# A minibinder against a META domain protein from Angomonas deanei

The target, a putative META domain containing protein: MVSISDLTGKYSLTAFGGETLPAPVVVELTADGEKLKFHAQVANSMNGSLTLADGKLKGMLMSTRMMGPPALMKVEGFFGKFMEGIEVKKDGSNIVLTAGSESAVLAHM

The starting binder, 67 residues long: SEEELFKELFEVMRELFQEGFDKVKNKPDFRKRLEERLREFVAKKKAGKKPNVLELDEDEMEELQKQ

Here is the predicted structure of the unmutated complex.
């Protein structure tokens, strides 16, 4: 079972389904009390304050509203699922996020 | 209940941006723009869409993220 402190750090999105990403995606996770602040620069700047419960991260994100390449828009769609909750696990120093049949691997930088 | 939703969204926004929100929450022009973004979010929910994120313009996001 992971904790907030296990998740803090700066990560690169190294795998997202079978997609080839046209640009790097960096995710920053910062502890804020019992919550985890999420920031990602995808096509848009995305920010959220997430709670960790029952192995899932959940919370509303705020995002700018630019249209980006399709693969990046799919990544943004995936992160939007934090509203409903995304399963989180550690795999070594990597973080694996899972929502349904979709998964994302965040490699610690 | 729309008022309750706005209160909840404003509280989440304060939690998310803290100082940035406090700086701009009382600026009339910025507050009006933020209220419009929140109304857009609520309208999507009422129309049966399930919005995944609250969308902001780039300058709105920049103002909220300033230290």

The site centres on target residues Met60 to Met66, a short strand and its flanking loops. A binder loop runs alongside, pairing backbone to backbone with target Leu61 and Ser63, while hydrophobic binder side chains gather around target Met62 and acidic ones around target Arg65. The binder's first helix lies across target Asn47, Gly48 and Ser49, and reaches target Asp32 and Lys35.

All structures and outcomes here are computed rather than measured, each effect coming from a comparison of predicted interfaces. Mutations are always in the binder, and each mutant is built on and compared with the running best, initially the starting design.

## The pairing loop and its surroundings

The first mutation, E55D, shortens binder Glu55, a loop residue that rests against target Arg65. The mutant scores below the running best and is dropped. It cannot be placed reliably on the target, so there are no new contacts to read. Since the charge is unchanged, the lost reach is the likely problem.

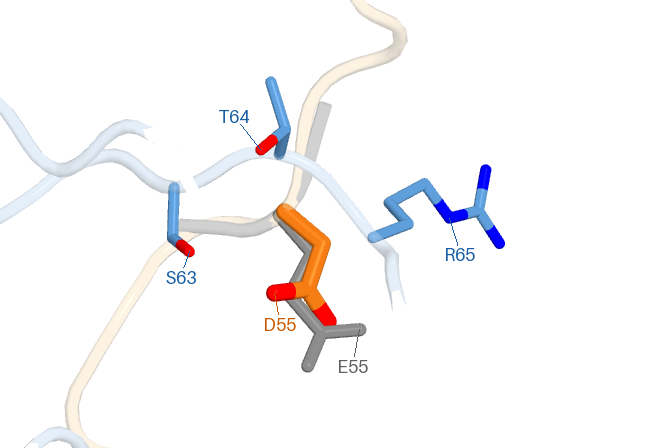
E55D beside target Ser63, Thr64 and Arg65, with the old side chain gray, the new one orange and target residues blue. Each close-up shows one of several predicted models, with close polar atoms joined by dashes; the discussion ignores those that don't recur across predictions.

In the same loop, V53F puts an aromatic ring where binder Val53 touches target Leu61 and Ser63. Predicted affinity is about the same, and valine stays. The ring reaches further, to target Met46 and Gly80, and binder Lys50 gains a salt bridge to target Glu84. However, binder Phe17 and Leu56 come away from target Met62, and binder Asn52 from target Gly80, so gains and losses plausibly cancel.

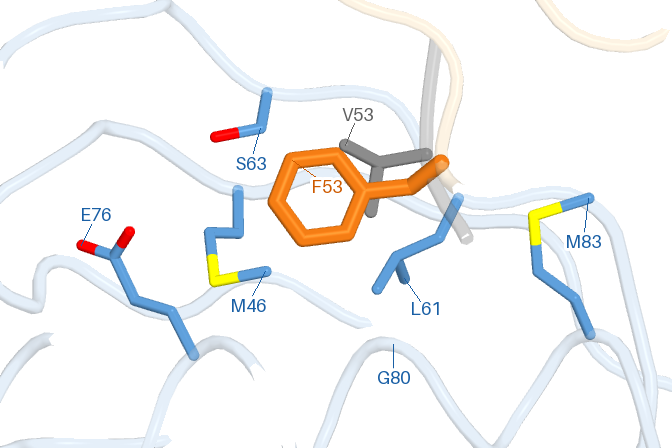
V53F among target Met46, Leu61, Ser63 and Gly80.

Binder Arg37, in the third helix, leans on target Arg65, one positive charge against another. R37A trims it to a methyl group. This mutant scores level with the running best and is not kept. Alanine makes no lasting contact, while binder Glu55 forms a salt bridge with target Arg65 and binder Gln65 a hydrogen bond with target Ser45. Relief from repulsion may be offset by lost packing.

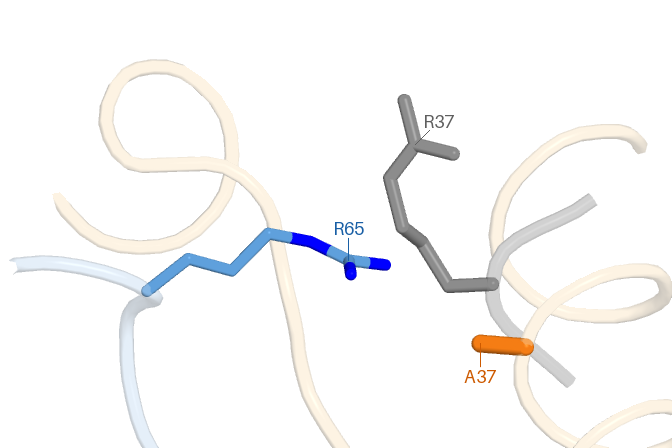
R37A opposite target Arg65.

## The cluster around target Met62

M61N introduces a short amide in the fourth helix, where binder Met61 stretches over target Met62, Ser63 and Thr64. The change is expected to hurt, so methionine remains. Asparagine reaches only target Thr64, and a new backbone hydrogen bond between binder Leu56 and target Arg65 apparently cannot replace the coverage of a long, nonpolar side chain.

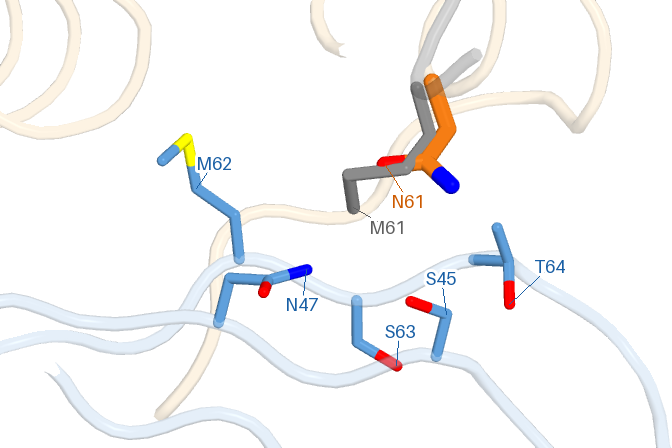
M61N with target Met62, Ser63 and Thr64.

The next mutant combines F17V, E40Y and M61Q. Binder Phe17 sits against target Asn47 and Met62, binder Glu40 pairs with target Arg65, and binder Met61 covers target Met62 to Thr64. Predicted affinity decreases, and the set is discarded. The modelled arrangement is uncertain. Thinner packing around target Met62 and a lost salt bridge are both reasonable explanations, but they cannot be separated here.

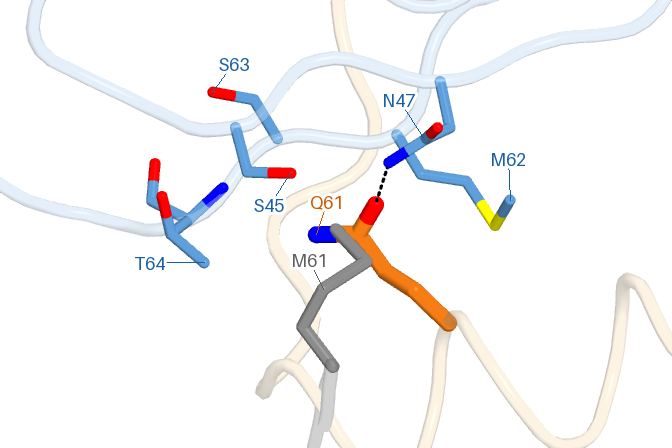
M61Q near target Asn47, Met62, Ser63 and Thr64.

L16N, L54D and D57N come together. Binder Leu16 spans target Asn47, Gly48, Ser49 and Met62; binder Leu54 touches target Met62 while its backbone bonds to target Leu61 and Ser63; binder Asp57 forms a salt bridge with target Arg65. The mutant scores far below the running best and is rejected. No dependable geometry emerges. Burying a carboxylate beside a methionine could be costly, though either of the other mutations may contribute.

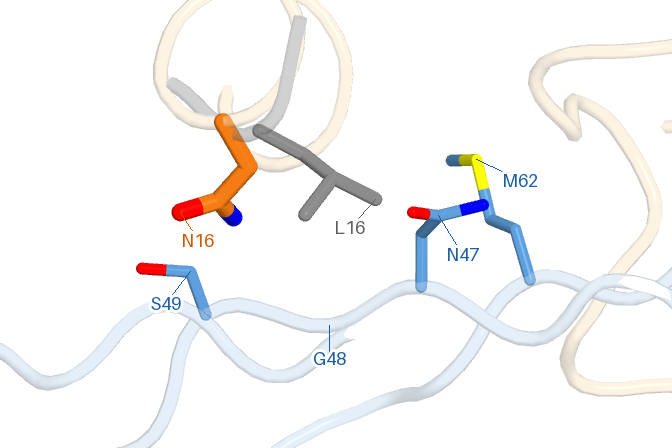
L16N, overlaid on the earlier design's pose, with target Asn47, Gly48, Ser49 and Met62.

## Along the strand from target Met60 to Arg65

V12T and P51M alter binder residues that only graze target Met60 and Met83, respectively, and the accompanying D57W replaces the aspartate paired with target Arg65. Predicted affinity decreases sharply, and none is carried forward. The binder's position is poorly defined. Trading a salt bridge for a bulky indole is a natural suspect, although this mutant does not isolate it.

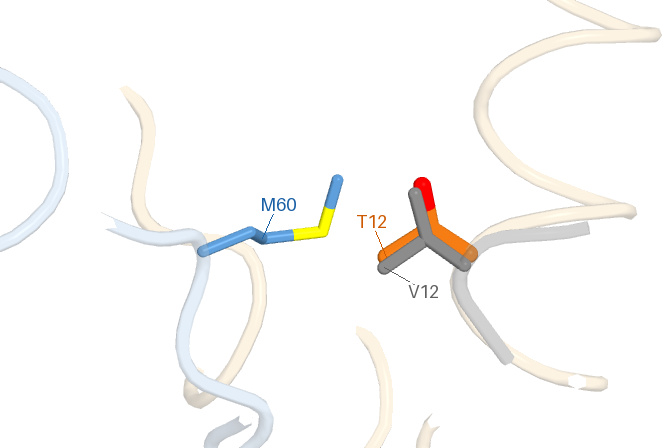
V12T next to target Met60, with the mutant superposed on the earlier design's pose.

Binder Leu56 lays its side chain on target Met62 and bonds through its backbone to target Ser63. With L56Y, the design scores below the running best, so leucine is retained. The complex is no longer predicted with confidence; perhaps the large, rigid ring fits poorly so close to the paired backbones.

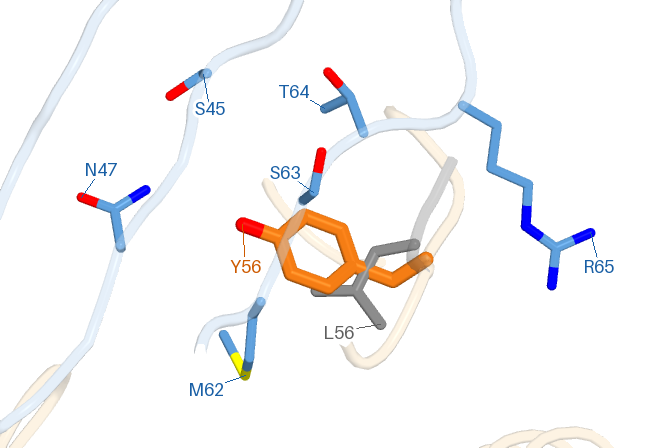
L56Y alongside target Met62, Ser63, Thr64 and Arg65.

D57L alone exchanges binder Asp57, the partner of target Arg65, for a nonpolar residue of similar shape. It is expected to hurt a great deal and is set aside. There is no trustworthy structure to inspect, but a change at this position is evidently enough for a large predicted loss. Leucine cannot form the salt bridge and probably sits badly in these polar surroundings.

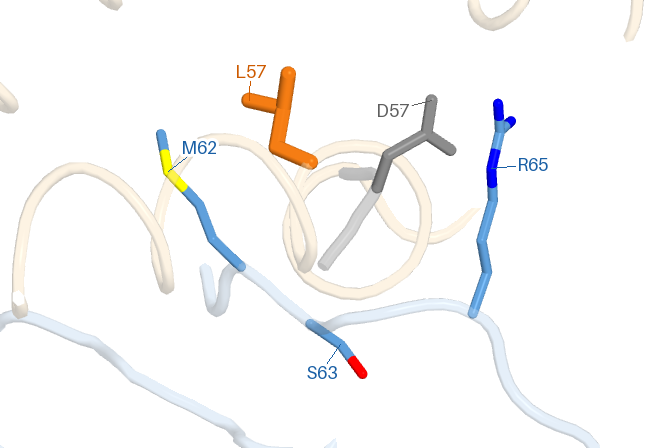
D57L, laid onto the earlier design's pose, near target Met62, Ser63 and Arg65.

Q18L, E40M and L56V change the binder residues that hydrogen-bond to target Asp32, pair with target Arg65 and touch target Met62, respectively. Together they leave predicted affinity essentially unchanged and are not adopted. Binder Leu18 and Met40 find no consistent partners, Val56 keeps just the backbone bond to target Ser63, and binder Leu38 now meets target Met60. The original side-chain contacts seem dispensable, unless the new packing masks their loss.

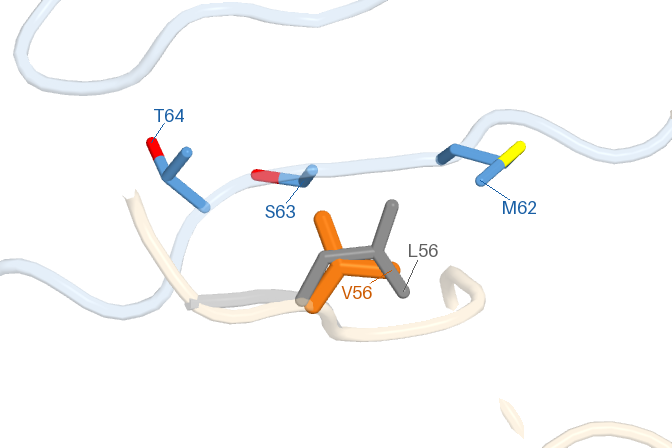
L56V beside target Met62, Ser63 and Thr64.

## The helices flanking the loop

In the mutant carrying E15Q, L16E and R37T, the affected contacts are the salt bridge from binder Glu15 to target Lys35, the packing of binder Leu16 over target Asn47 to Ser49 and Met62, and the approach of binder Arg37 to target Arg65. It scores far below the running best, which stands. Its docking is unresolved. Because alanine is tolerated at binder position 37, suspicion falls on the first helix, where a salt bridge is removed and a charge enters a packed site.

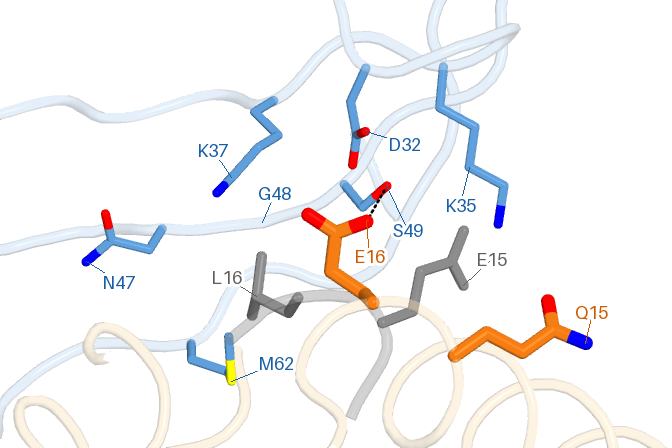
L16E and E15Q facing target Lys35, Asn47, Gly48, Ser49 and Met62.

F17M, R37K and L56F each preserve the general character of a side chain. Binder Phe17 and Leu56 both touch target Met62, the former also target Asn47, while binder Arg37 lies against target Arg65. The combination is expected to hurt and goes no further. Without a reliable model of the contacts the cause stays open, but the result echoes L56Y in suggesting that a ring does not suit binder position 56.

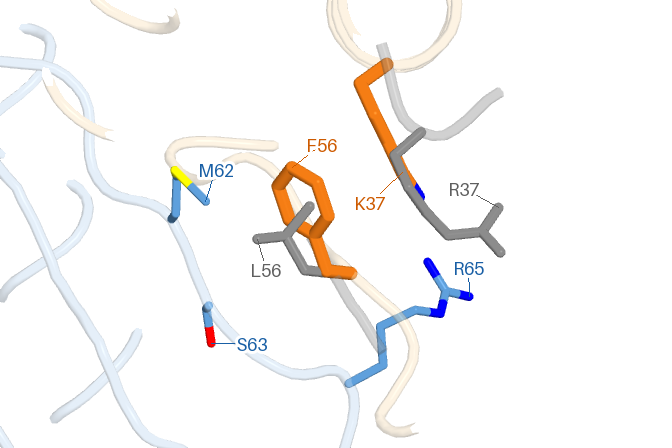
L56F and R37K with target Met62, Ser63 and Arg65.

M61P places proline in the fourth helix, replacing the binder methionine that covers target Met62 to Thr64. Predicted affinity decreases steeply, and methionine again stays. The mutant has no well-defined placement. Like asparagine, proline lacks methionine's reach, and it probably also distorts the helix, which would explain the larger penalty.

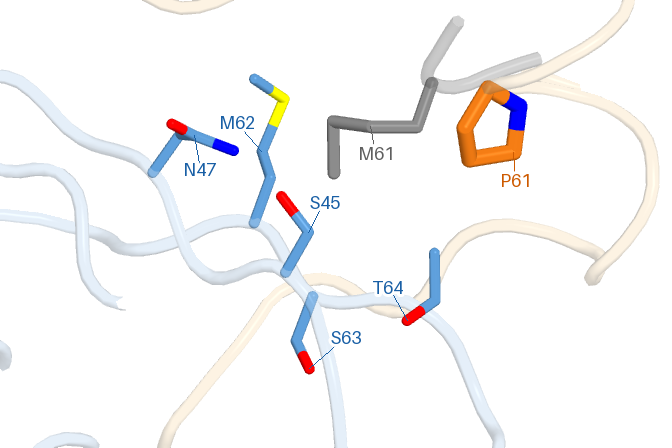
M61P near target Ser45, Asn47, Met62, Ser63 and Thr64.

## The charges around target Arg65

R37K now appears by itself, at the binder arginine that rests on target Arg65. It scores about the same as the running best and is not taken up. Lysine still holds a positive charge near the target arginine, and binder Gln65 gains a hydrogen bond to target Ser45. Binder position 37 looks permissive, which points to F17M, L56F or their combination in the earlier triple mutant.

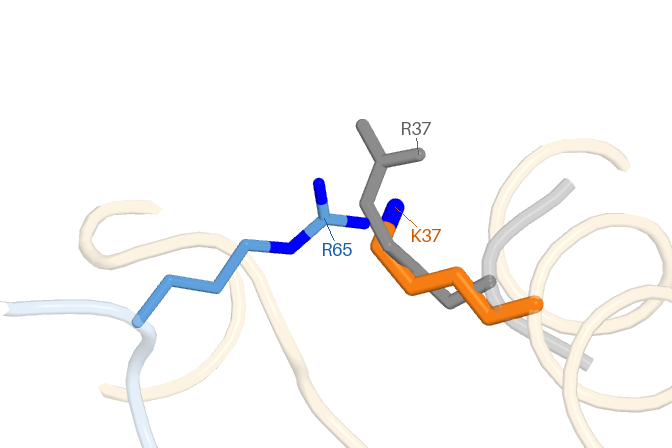
R37K next to target Arg65.

D57P puts proline in the loop in place of the binder aspartate that pairs with target Arg65. Predicted affinity decreases, so aspartate is kept. Proline only brushes the arginine; binder Glu40 also loses its salt bridge to it, and binder Leu56 slips off target Met62. Every replacement tried at position 57 removes the negative charge and comes with a lower score, supporting the idea that this charge pair anchors the loop.

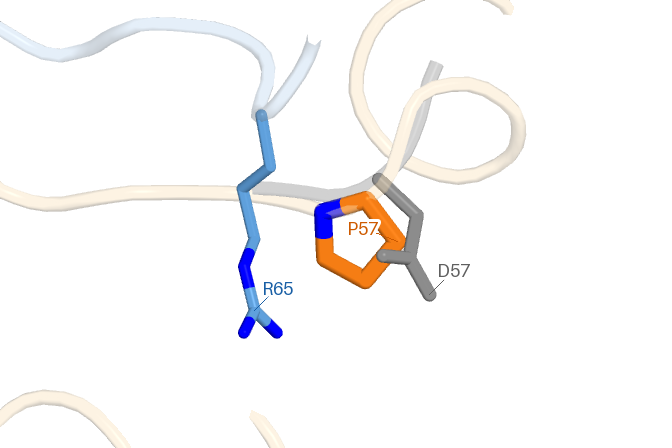
D57P and target Arg65.

E55R reverses the charge of binder Glu55, which lies along target Arg65. It is expected neither to help nor to hurt, and glutamate remains. The new arginine contacts target Ser63 and Arg65, hydrogen-bonds to target Ser63 and the Thr64 backbone, and forms a salt bridge with target Glu76. Meanwhile binder Val53 trades target Ser63 for Met46 and Met62, and binder Phe17 loses target Asn47 and Met62, possibly offsetting the gains. Taken with E55D, this suggests that length matters more than charge here.

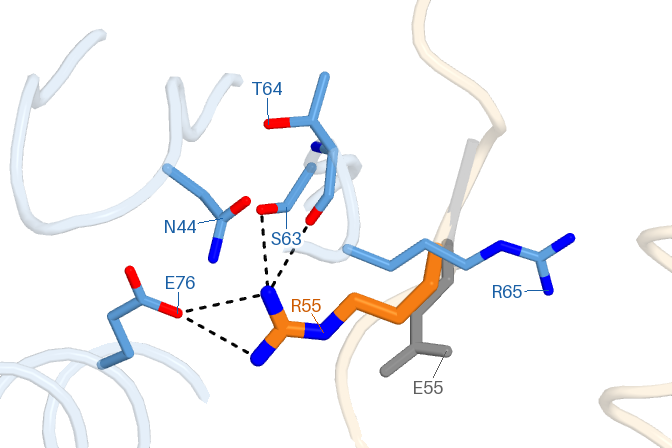
E55R among target Ser63, Thr64, Arg65 and Glu76.

## The surface from target Gly48 to Met60

L16T puts a small, branched, hydroxyl-bearing residue in the first helix, where binder Leu16 covers target Asn47, Gly48, Ser49 and Met62. The mutant scores far above the running best and takes its place. Threonine keeps these contacts except target Ser49. Binder Val12 now settles against target Met60, and binder Asn52 takes over from Phe41 at target Met83.

The contacts alone hardly explain so large a gain. A compact side chain may let the helix seat more comfortably on the target strand. Asparagine and glutamate appear here only in combinations, both scoring very poorly, so there is no case for polarity in general.

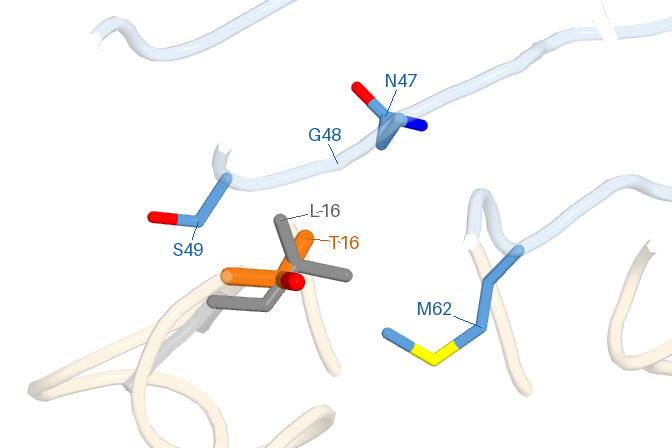
L16T over target Asn47, Gly48, Ser49 and Met62.

On the design carrying L16T come V12A, V53T and L54I. Binder Val12 touches target Met60, binder Val53 touches target Leu61 and Ser63, and binder Leu54 meets target Met62 while pairing with the strand. Predicted affinity increases, and all three are carried forward. Binder Ile54 preserves the backbone bonds and contacts both target Met60 and Met62, which binder Ala12 merely skims. Binder Thr53 retains target Leu61, while binder Thr16 and Leu56 leave target Met62. Isoleucine's broader packing and its preference for an extended backbone may help, but no single mutation can be credited.

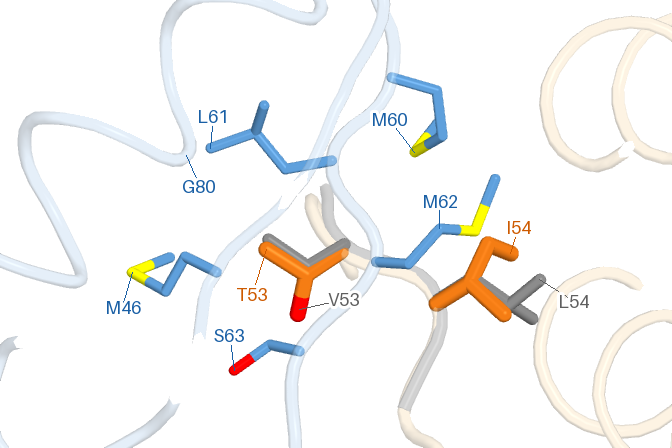
L54I and V53T with target Met46, Met60, Leu61, Met62 and Ser63.

## The whole interface

The best design overall carries V12A, L16T, V53T and L54I. It scores far above the starting design, and its interface is predicted with confidence.

Its sequence: SEEELFKELFEAMRETFQEGFDKVKNKPDFRKRLEERLREFVAKKKAGKKPNTIELDEDEMEELQKQ

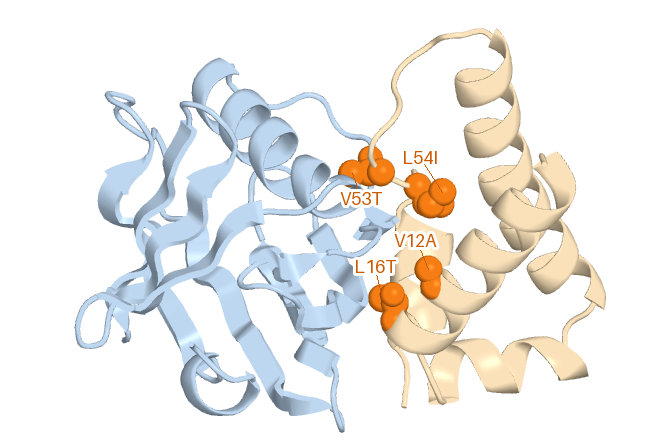
The final complex, with the target pale blue, the binder pale orange and side chains that differ from the start as orange spheres.

The predictions favor a binder whose loop pairs with target Leu61 and Ser63 through the backbone of positions 54 and 56, with nonpolar side chains covering the neighbouring methionines. In the final model, binder Leu9, Phe41 and Ile54 meet target Met60, and binder Met13, Phe17, Ile54 and Met61 surround target Met62. At the edge, binder Glu15 pairs with target Lys35, a contact never tested alone.

The clearest side-chain preferences in the binder are a compact threonine at 16 over target Asn47 and Gly48, an aspartate at 57 facing target Arg65, and a long, nonpolar methionine at 61. Position 55 appears to want a long side chain of either charge, and binder Ala12, Thr53 and Ile54 are favored as a set. Position 37 tolerates alanine or lysine, and positions 18 and 40 seem flexible on weaker evidence.

The predictions argue against shortening binder position 55, removing the charge at 57, or putting asparagine or proline at 61. They also disfavor an aromatic ring at 56 and, judging only from combined mutations, an acidic residue at 16 or 54.